Biochemist: The target is an SKP1-like protein from Mesangiospermae: MADNGGKKITLKSSDGEEFEVPEVVAMESQTIRHMIEDDCAENSIPLPNVNSKILSKVIEYCKKHVAAAEAASSKASTEEGTAAAASVTKPSDEDLKTWDAEFVKVDQGTLFDLILAANYLNIKGLLDLTCQTVADMIKGKSPEEIRKTFNIKNDFSPEEEEEIRRENQWAFE

The starting nanobody is: QLQLVESGGGLVQAGGSMRLSCAASRNIFGYVVGWHRQAPGKQRELVAKIILFRTDYADSVKGRFTISRDNTKNTVYLQMNSLKVEDTAVYYCAAVEFFLLPSYWGQGTQVTVSS

Structural biologist: All the structures and outcomes here are computed predictions, untested by experiment.

Biochemist: Is the nanobody predicted to be a worse binder after F29K+F98L?

Structural biologist: Yes, worse. F29 in CDR1 rests against target I115 and L116, and F98 in CDR3 against target F112, V134 and I138. The variant cannot be placed reliably. A charge or a smaller side chain may suit this greasy surface poorly, but the two mutations' effects are inseparable.

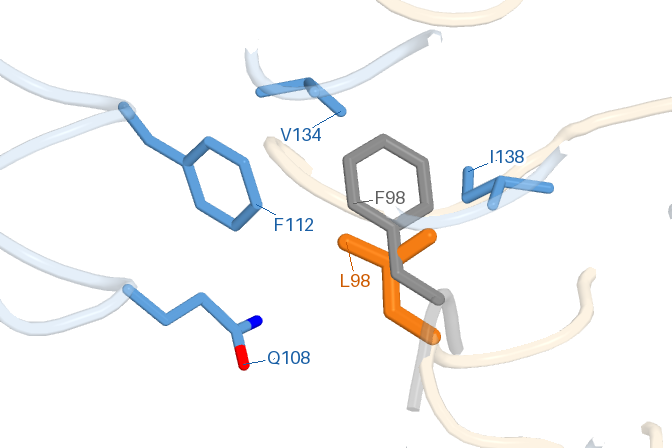
F98L laid onto the earlier pose near target F112, V134 and I138, with the old side chain gray, the new one orange and target residues blue. Here and below, any dashes link polar atoms that lie close in one sampled model; the text follows the consensus of the predictions, so the two can differ.

Biochemist: Does predicted binding survive E97V intact?

Structural biologist: No, it weakens, so the starting design stays. E97 in CDR3 only grazes target F172, and the variant's position is uncertain. The contacts don't explain the loss.

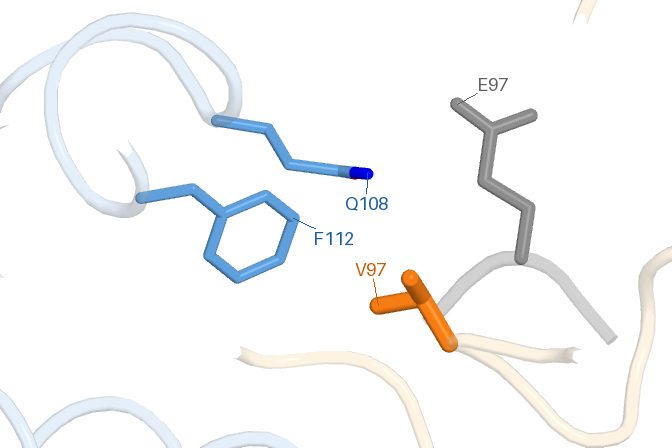
E97V with target Q108 and F112.

Biochemist: What is your verdict on L101G: a help, a hindrance, or neither?

Structural biologist: A predicted help, and it becomes the running best. This CDR3 residue hydrogen-bonds to target N168 through its backbone, which glycine preserves. Binder K49 and P102 lose packing against target W170 and F156 respectively, so the contacts show no gain; perhaps glycine relaxes the loop.

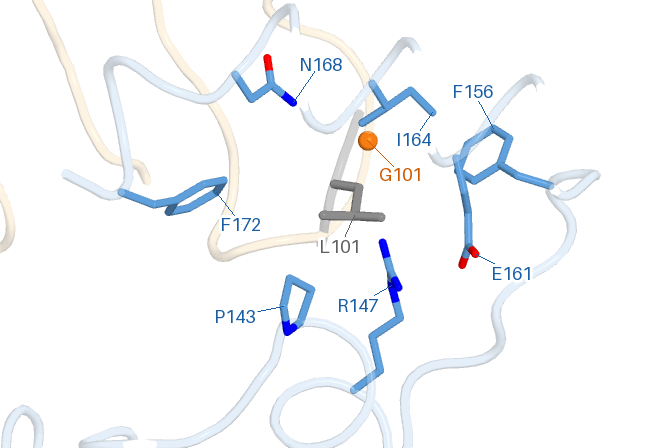
L101G with target F156, I164, N168 and F172.

Biochemist: Does the F53D variant retain less predicted affinity than the running best?

Structural biologist: Yes, it retains less. F53 in CDR2 lies against target I115, N119, L127 and C131. No dependable pose emerges with aspartate, plausibly because burying a charge on that mostly nonpolar patch is costly.

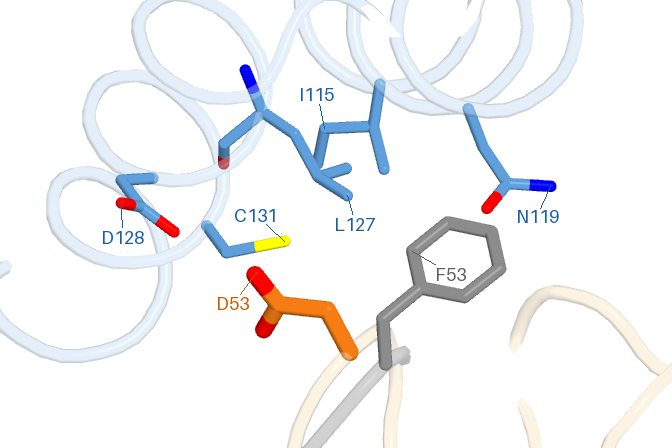
F53D laid onto the earlier pose near target I115, N119, L127 and C131.

Biochemist: Would G34P be expected to raise or lower binding?

Structural biologist: Lower it sharply, most likely. G34 in CDR1 just brushes target W170, and the variant has no clear placement. Proline may distort the backbone or crowd the tryptophan.

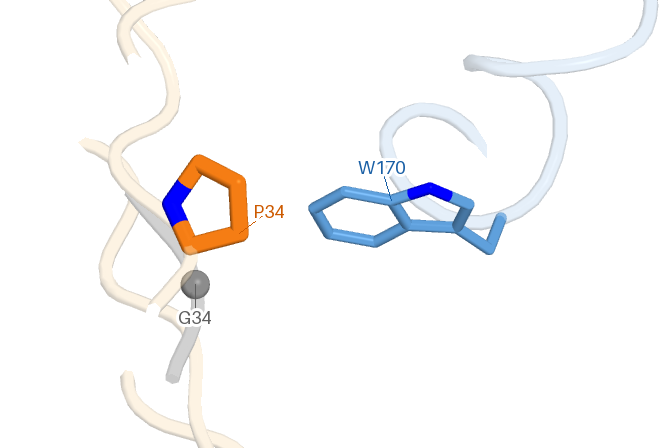
G34P with target W170.

Biochemist: Does S103H weaken the modelled interaction?

Structural biologist: Yes, it weakens it. S103 in CDR3 hydrogen-bonds to target N168. The variant's pose is unresolved, but a bulky histidine ring probably cannot reproduce the bond made by serine's small hydroxyl.

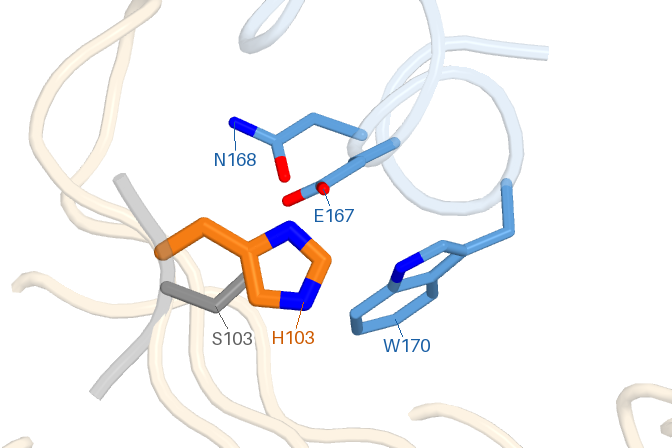
S103H with target E167, N168 and W170.

Biochemist: Is the nanobody a worse binder after P102Q than the running best?

Structural biologist: Yes, it is predicted to bind worse. P102 in CDR3 has only glancing contact with target F156 and N168, and there is no trustworthy pose with glutamine, so the cause is unclear.

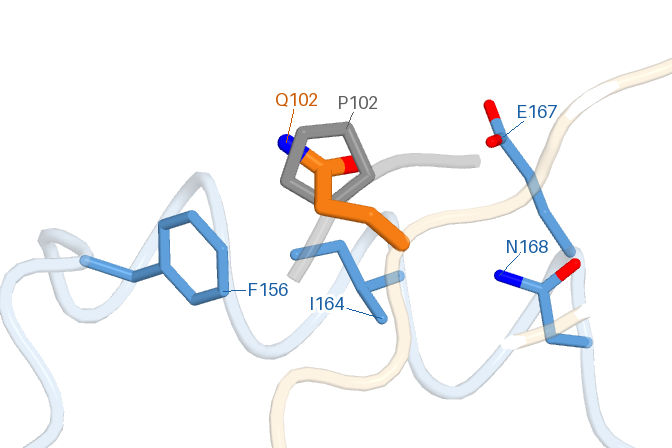
P102Q with target F156, I164 and N168.

Biochemist: Does binding survive L52G+F98Y+P102E intact?

Structural biologist: Yes, and it is predicted to improve, so all three carry forward. The pose shifts. In CDR2, glycine gives up L52's packing against target C131 and V134. In CDR3, residue 98 moves from target F112 to V134, I138 and I146, while E102 settles against target F156. Binder F53 now meets target D128 and makes a backbone hydrogen bond to Q132, though some contacts elsewhere go. Removing the leucine may allow this reseating, but no single mutation can take the credit.

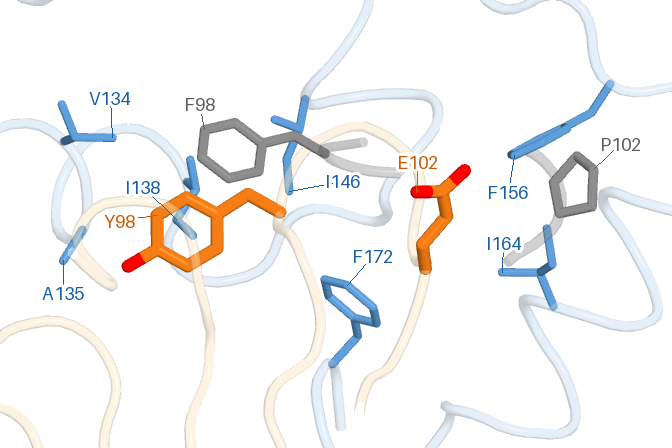
F98Y+P102E with target V134, I138, I146 and F156.

Biochemist: Is F29M+G34R a help, a hindrance, or neither?

Structural biologist: A large predicted hindrance, with no reliable pose. In the running best, F29 covers target F112, I115 and C131, and G34 sits beside target W170. As with proline, I suspect too little room at position 34, though losing the F29 ring could also matter.

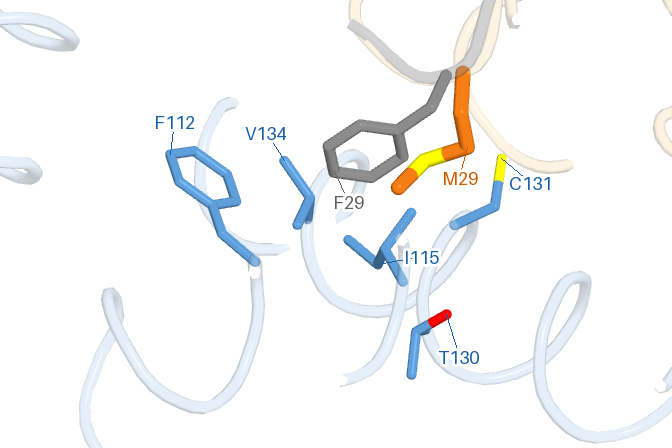
F29M laid onto the earlier pose near target F112, I115 and C131.

Biochemist: Does the F29L+F53V+Y98L variant retain less affinity than the running best?

Structural biologist: Yes, far less by prediction, and its placement is uncertain. Three binder rings go at once: F29 from target F112, I115 and C131, F53 from target D128 and Q132, and Y98 from target V134, I138 and I146. The smaller replacements together probably cover too little surface.

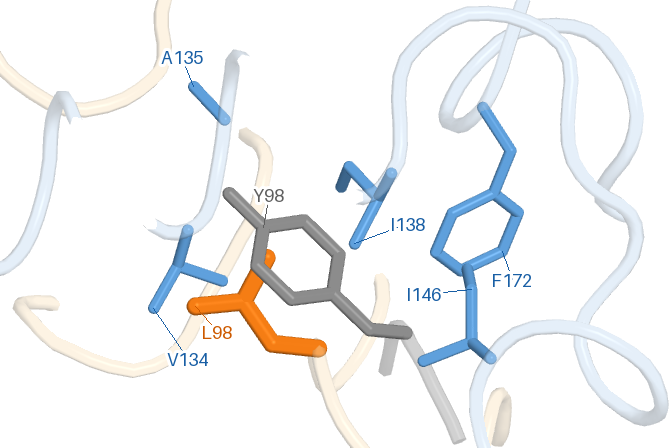
Y98L with target V134, I138 and I146.

Biochemist: Would R54L be expected to raise or lower binding?

Structural biologist: Lower it, most likely. R54 in CDR2 leans on target K139 despite their like charges, whereas leucine meets target Q132 and A135. Meanwhile, binder D70 loses its salt bridge to target K124, and binder N71 its contacts with target L127 and D128. Those framework losses may outweigh any relief from repulsion.

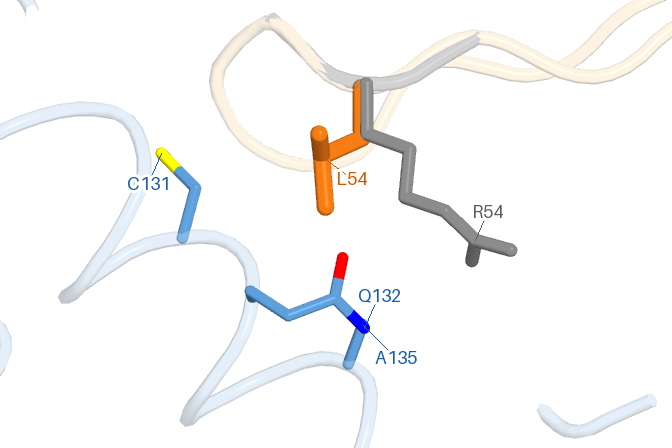
R54L near target Q132 and A135, with the old binder laid onto the new pose.

Biochemist: Does I51L weaken the interaction?

Structural biologist: No, the modelled interaction tightens, giving a new running best. I51 in CDR2 scarcely reaches target A135, I138 and A171, while leucine sits snugly against the first two. Branching farther from the backbone seems to fit better. Binder F29, F53 and R69 also gain contacts around target T130 and C131, although CDR3 loses some packing.

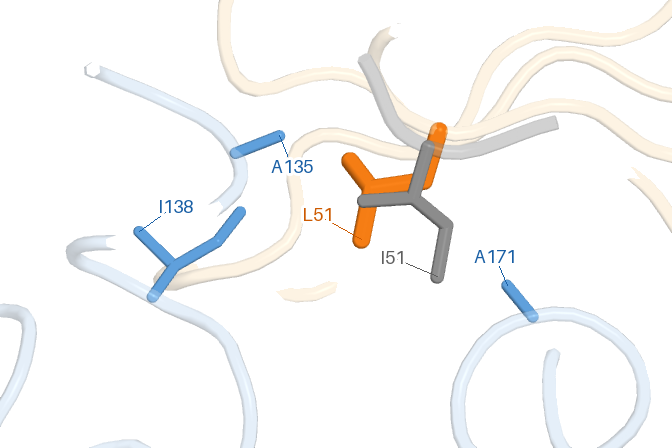
I51L with target A135, I138 and A171.

Biochemist: Is the nanobody a worse binder after K49M?

Structural biologist: Yes, it is predicted to bind far worse. K49 in CDR2 lies along target W170 and hydrogen-bonds to the target backbone at W170 and E173. The variant has no convincing pose. Methionine keeps a long chain but cannot donate those bonds, which suggests the amino group is crucial.

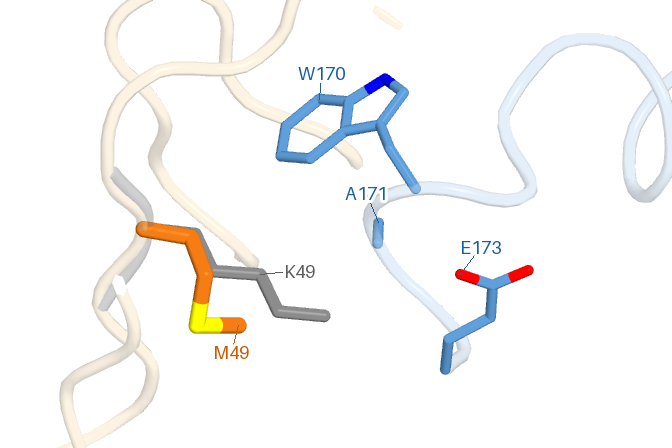
K49M laid onto the earlier pose near target W170, A171 and E173.

Biochemist: Does predicted binding survive G30L+V33M intact?

Structural biologist: Yes, and it improves, so both CDR1 mutations join the running best. G30 hardly reaches target V134 and I138, whereas leucine presses against target F112 and V134. Binder residue 33 only skims target W170 before and after. Added hydrophobic burial at position 30 is a plausible cause, but neither mutation appears alone.

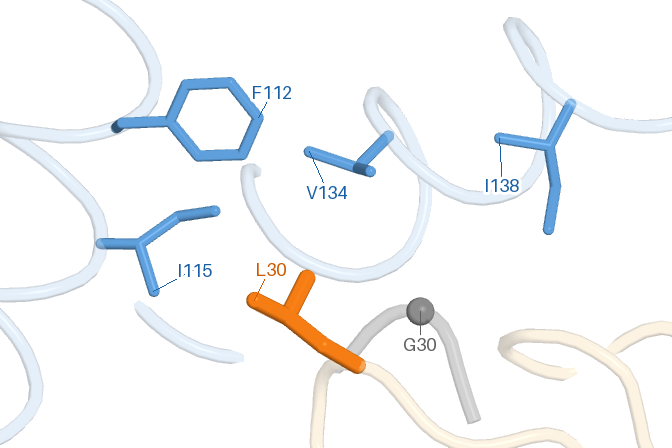
G30L with target F112, I115, V134 and I138.

Biochemist: And your verdict on L100F: help, hindrance, or neither?

Structural biologist: Neither, really, in the prediction, so leucine stays. L100 in CDR3 contacts target F156, and phenylalanine adds target R147, I152 and N154. The broader contact brings no evident benefit.

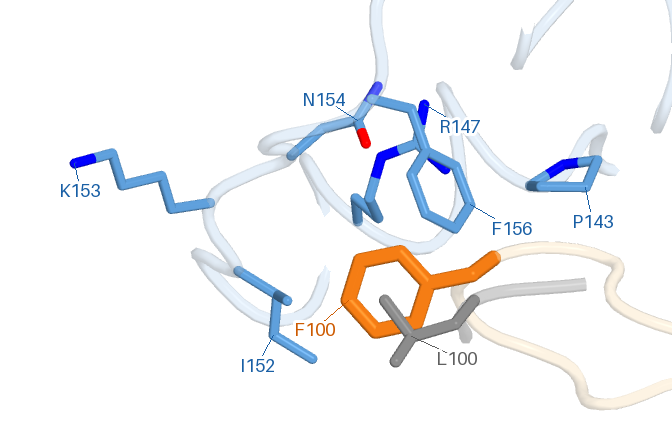
L100F with target R147, I152, N154 and F156.

Biochemist: Does the R54E+Y98L+L100G variant retain less affinity?

Structural biologist: No, it is predicted to retain about the same, and the running best stands. R54 by now forms a salt bridge with target D136; glutamate bridges to target K139 instead, while sitting near D136's like charge. L98 keeps target I138 but loses V134, and G100 mostly lets go of target F156. These changes may offset one another or each matter little.

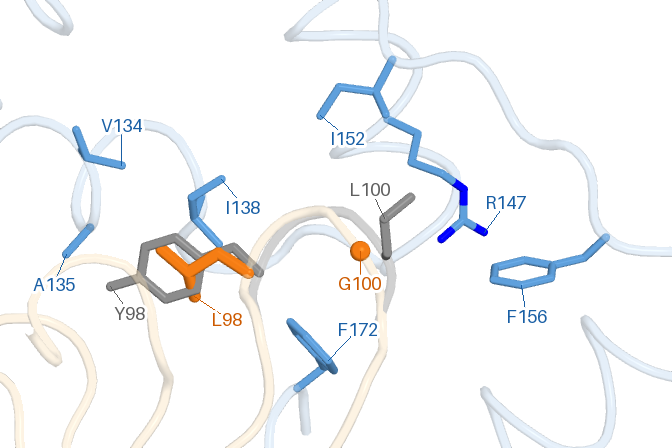
Y98L+L100G with target V134, I138 and F156.

Biochemist: Would E97D be expected to raise or lower binding?

Structural biologist: Neither; it likely leaves binding unchanged, so glutamate stays. Both acids only brush target F172. Since valine fares worse, charge or polarity may help the loop indirectly.

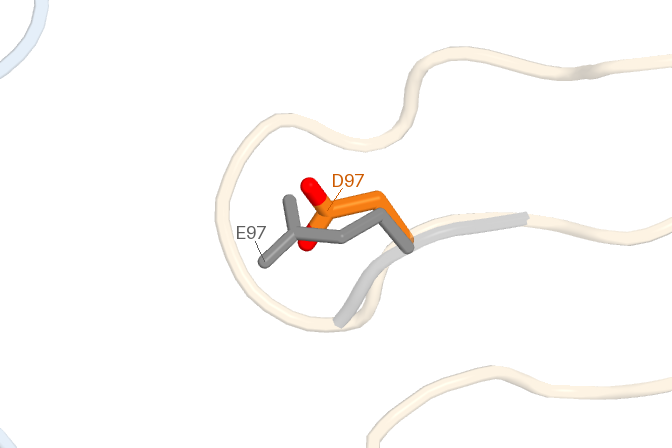
E97D, with no target residue close enough to be drawn.

Biochemist: Does R54K+V96S weaken the interaction?

Structural biologist: Yes, the predicted interaction weakens. Lysine loses R54's salt bridge to target D136 and its contact with target K139. V96 in CDR3 nestles among target N168, W170, A171 and F172; serine hydrogen-bonds to N168 but keeps packing only against W170. Either loss could be responsible.

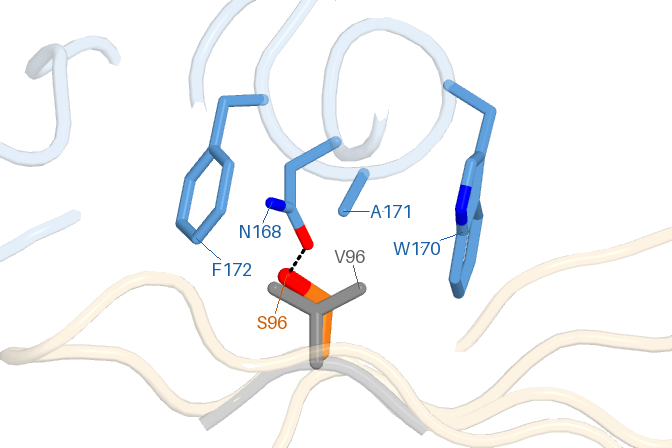
V96S with target N168, W170, A171 and F172.

Biochemist: Which design is best overall?

Structural biologist: The one from the G30L+V33M step, carrying G30L+V33M+I51L+L52G+F98Y+L101G+P102E. It is predicted to bind far better than the start, with a confidently modelled interface.

Its sequence is: QLQLVESGGGLVQAGGSMRLSCAASRNIFLYVMGWHRQAPGKQRELVAKILGFRTDYADSVKGRFTISRDNTKNTVYLQMNSLKVEDTAVYYCAAVEYFLGESYWGQGTQVTVSS

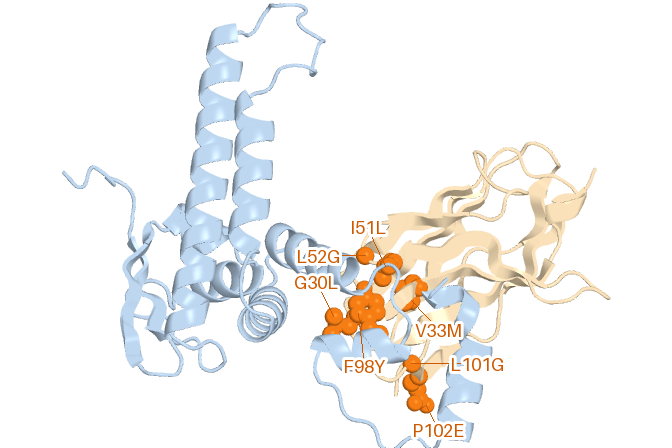
The whole final complex, with the target pale blue, the binder pale orange and side chains that differ from the start as orange spheres.

Biochemist: What does this target want from a binder?

Structural biologist: The predictions favor hydrophobic cover for the target's helical surface around F112, I115, V134 and I138, supplied by binder F29, L30, L51, Y98 and F99. They also favor enclosing target W170 with binder H36, L46, A94 and V96, with lysine at 49 bonding to the nearby target backbone.

Polar contacts complete the interface: binder S103 and the G101 backbone meet target N168, while binder R54, D70 and N71 pair with target D136, K124 and D128 respectively. Binder F53 lies against target D128 and Q132. Binder position 100 seems tolerant, and 97 accepts either acid but does worse with valine.

The predictions argue against replacing the binder's G34, removing the amino group at 49, putting aspartate at 53 or histidine at 103, and shrinking the aromatics at 29, 53 and 98 together.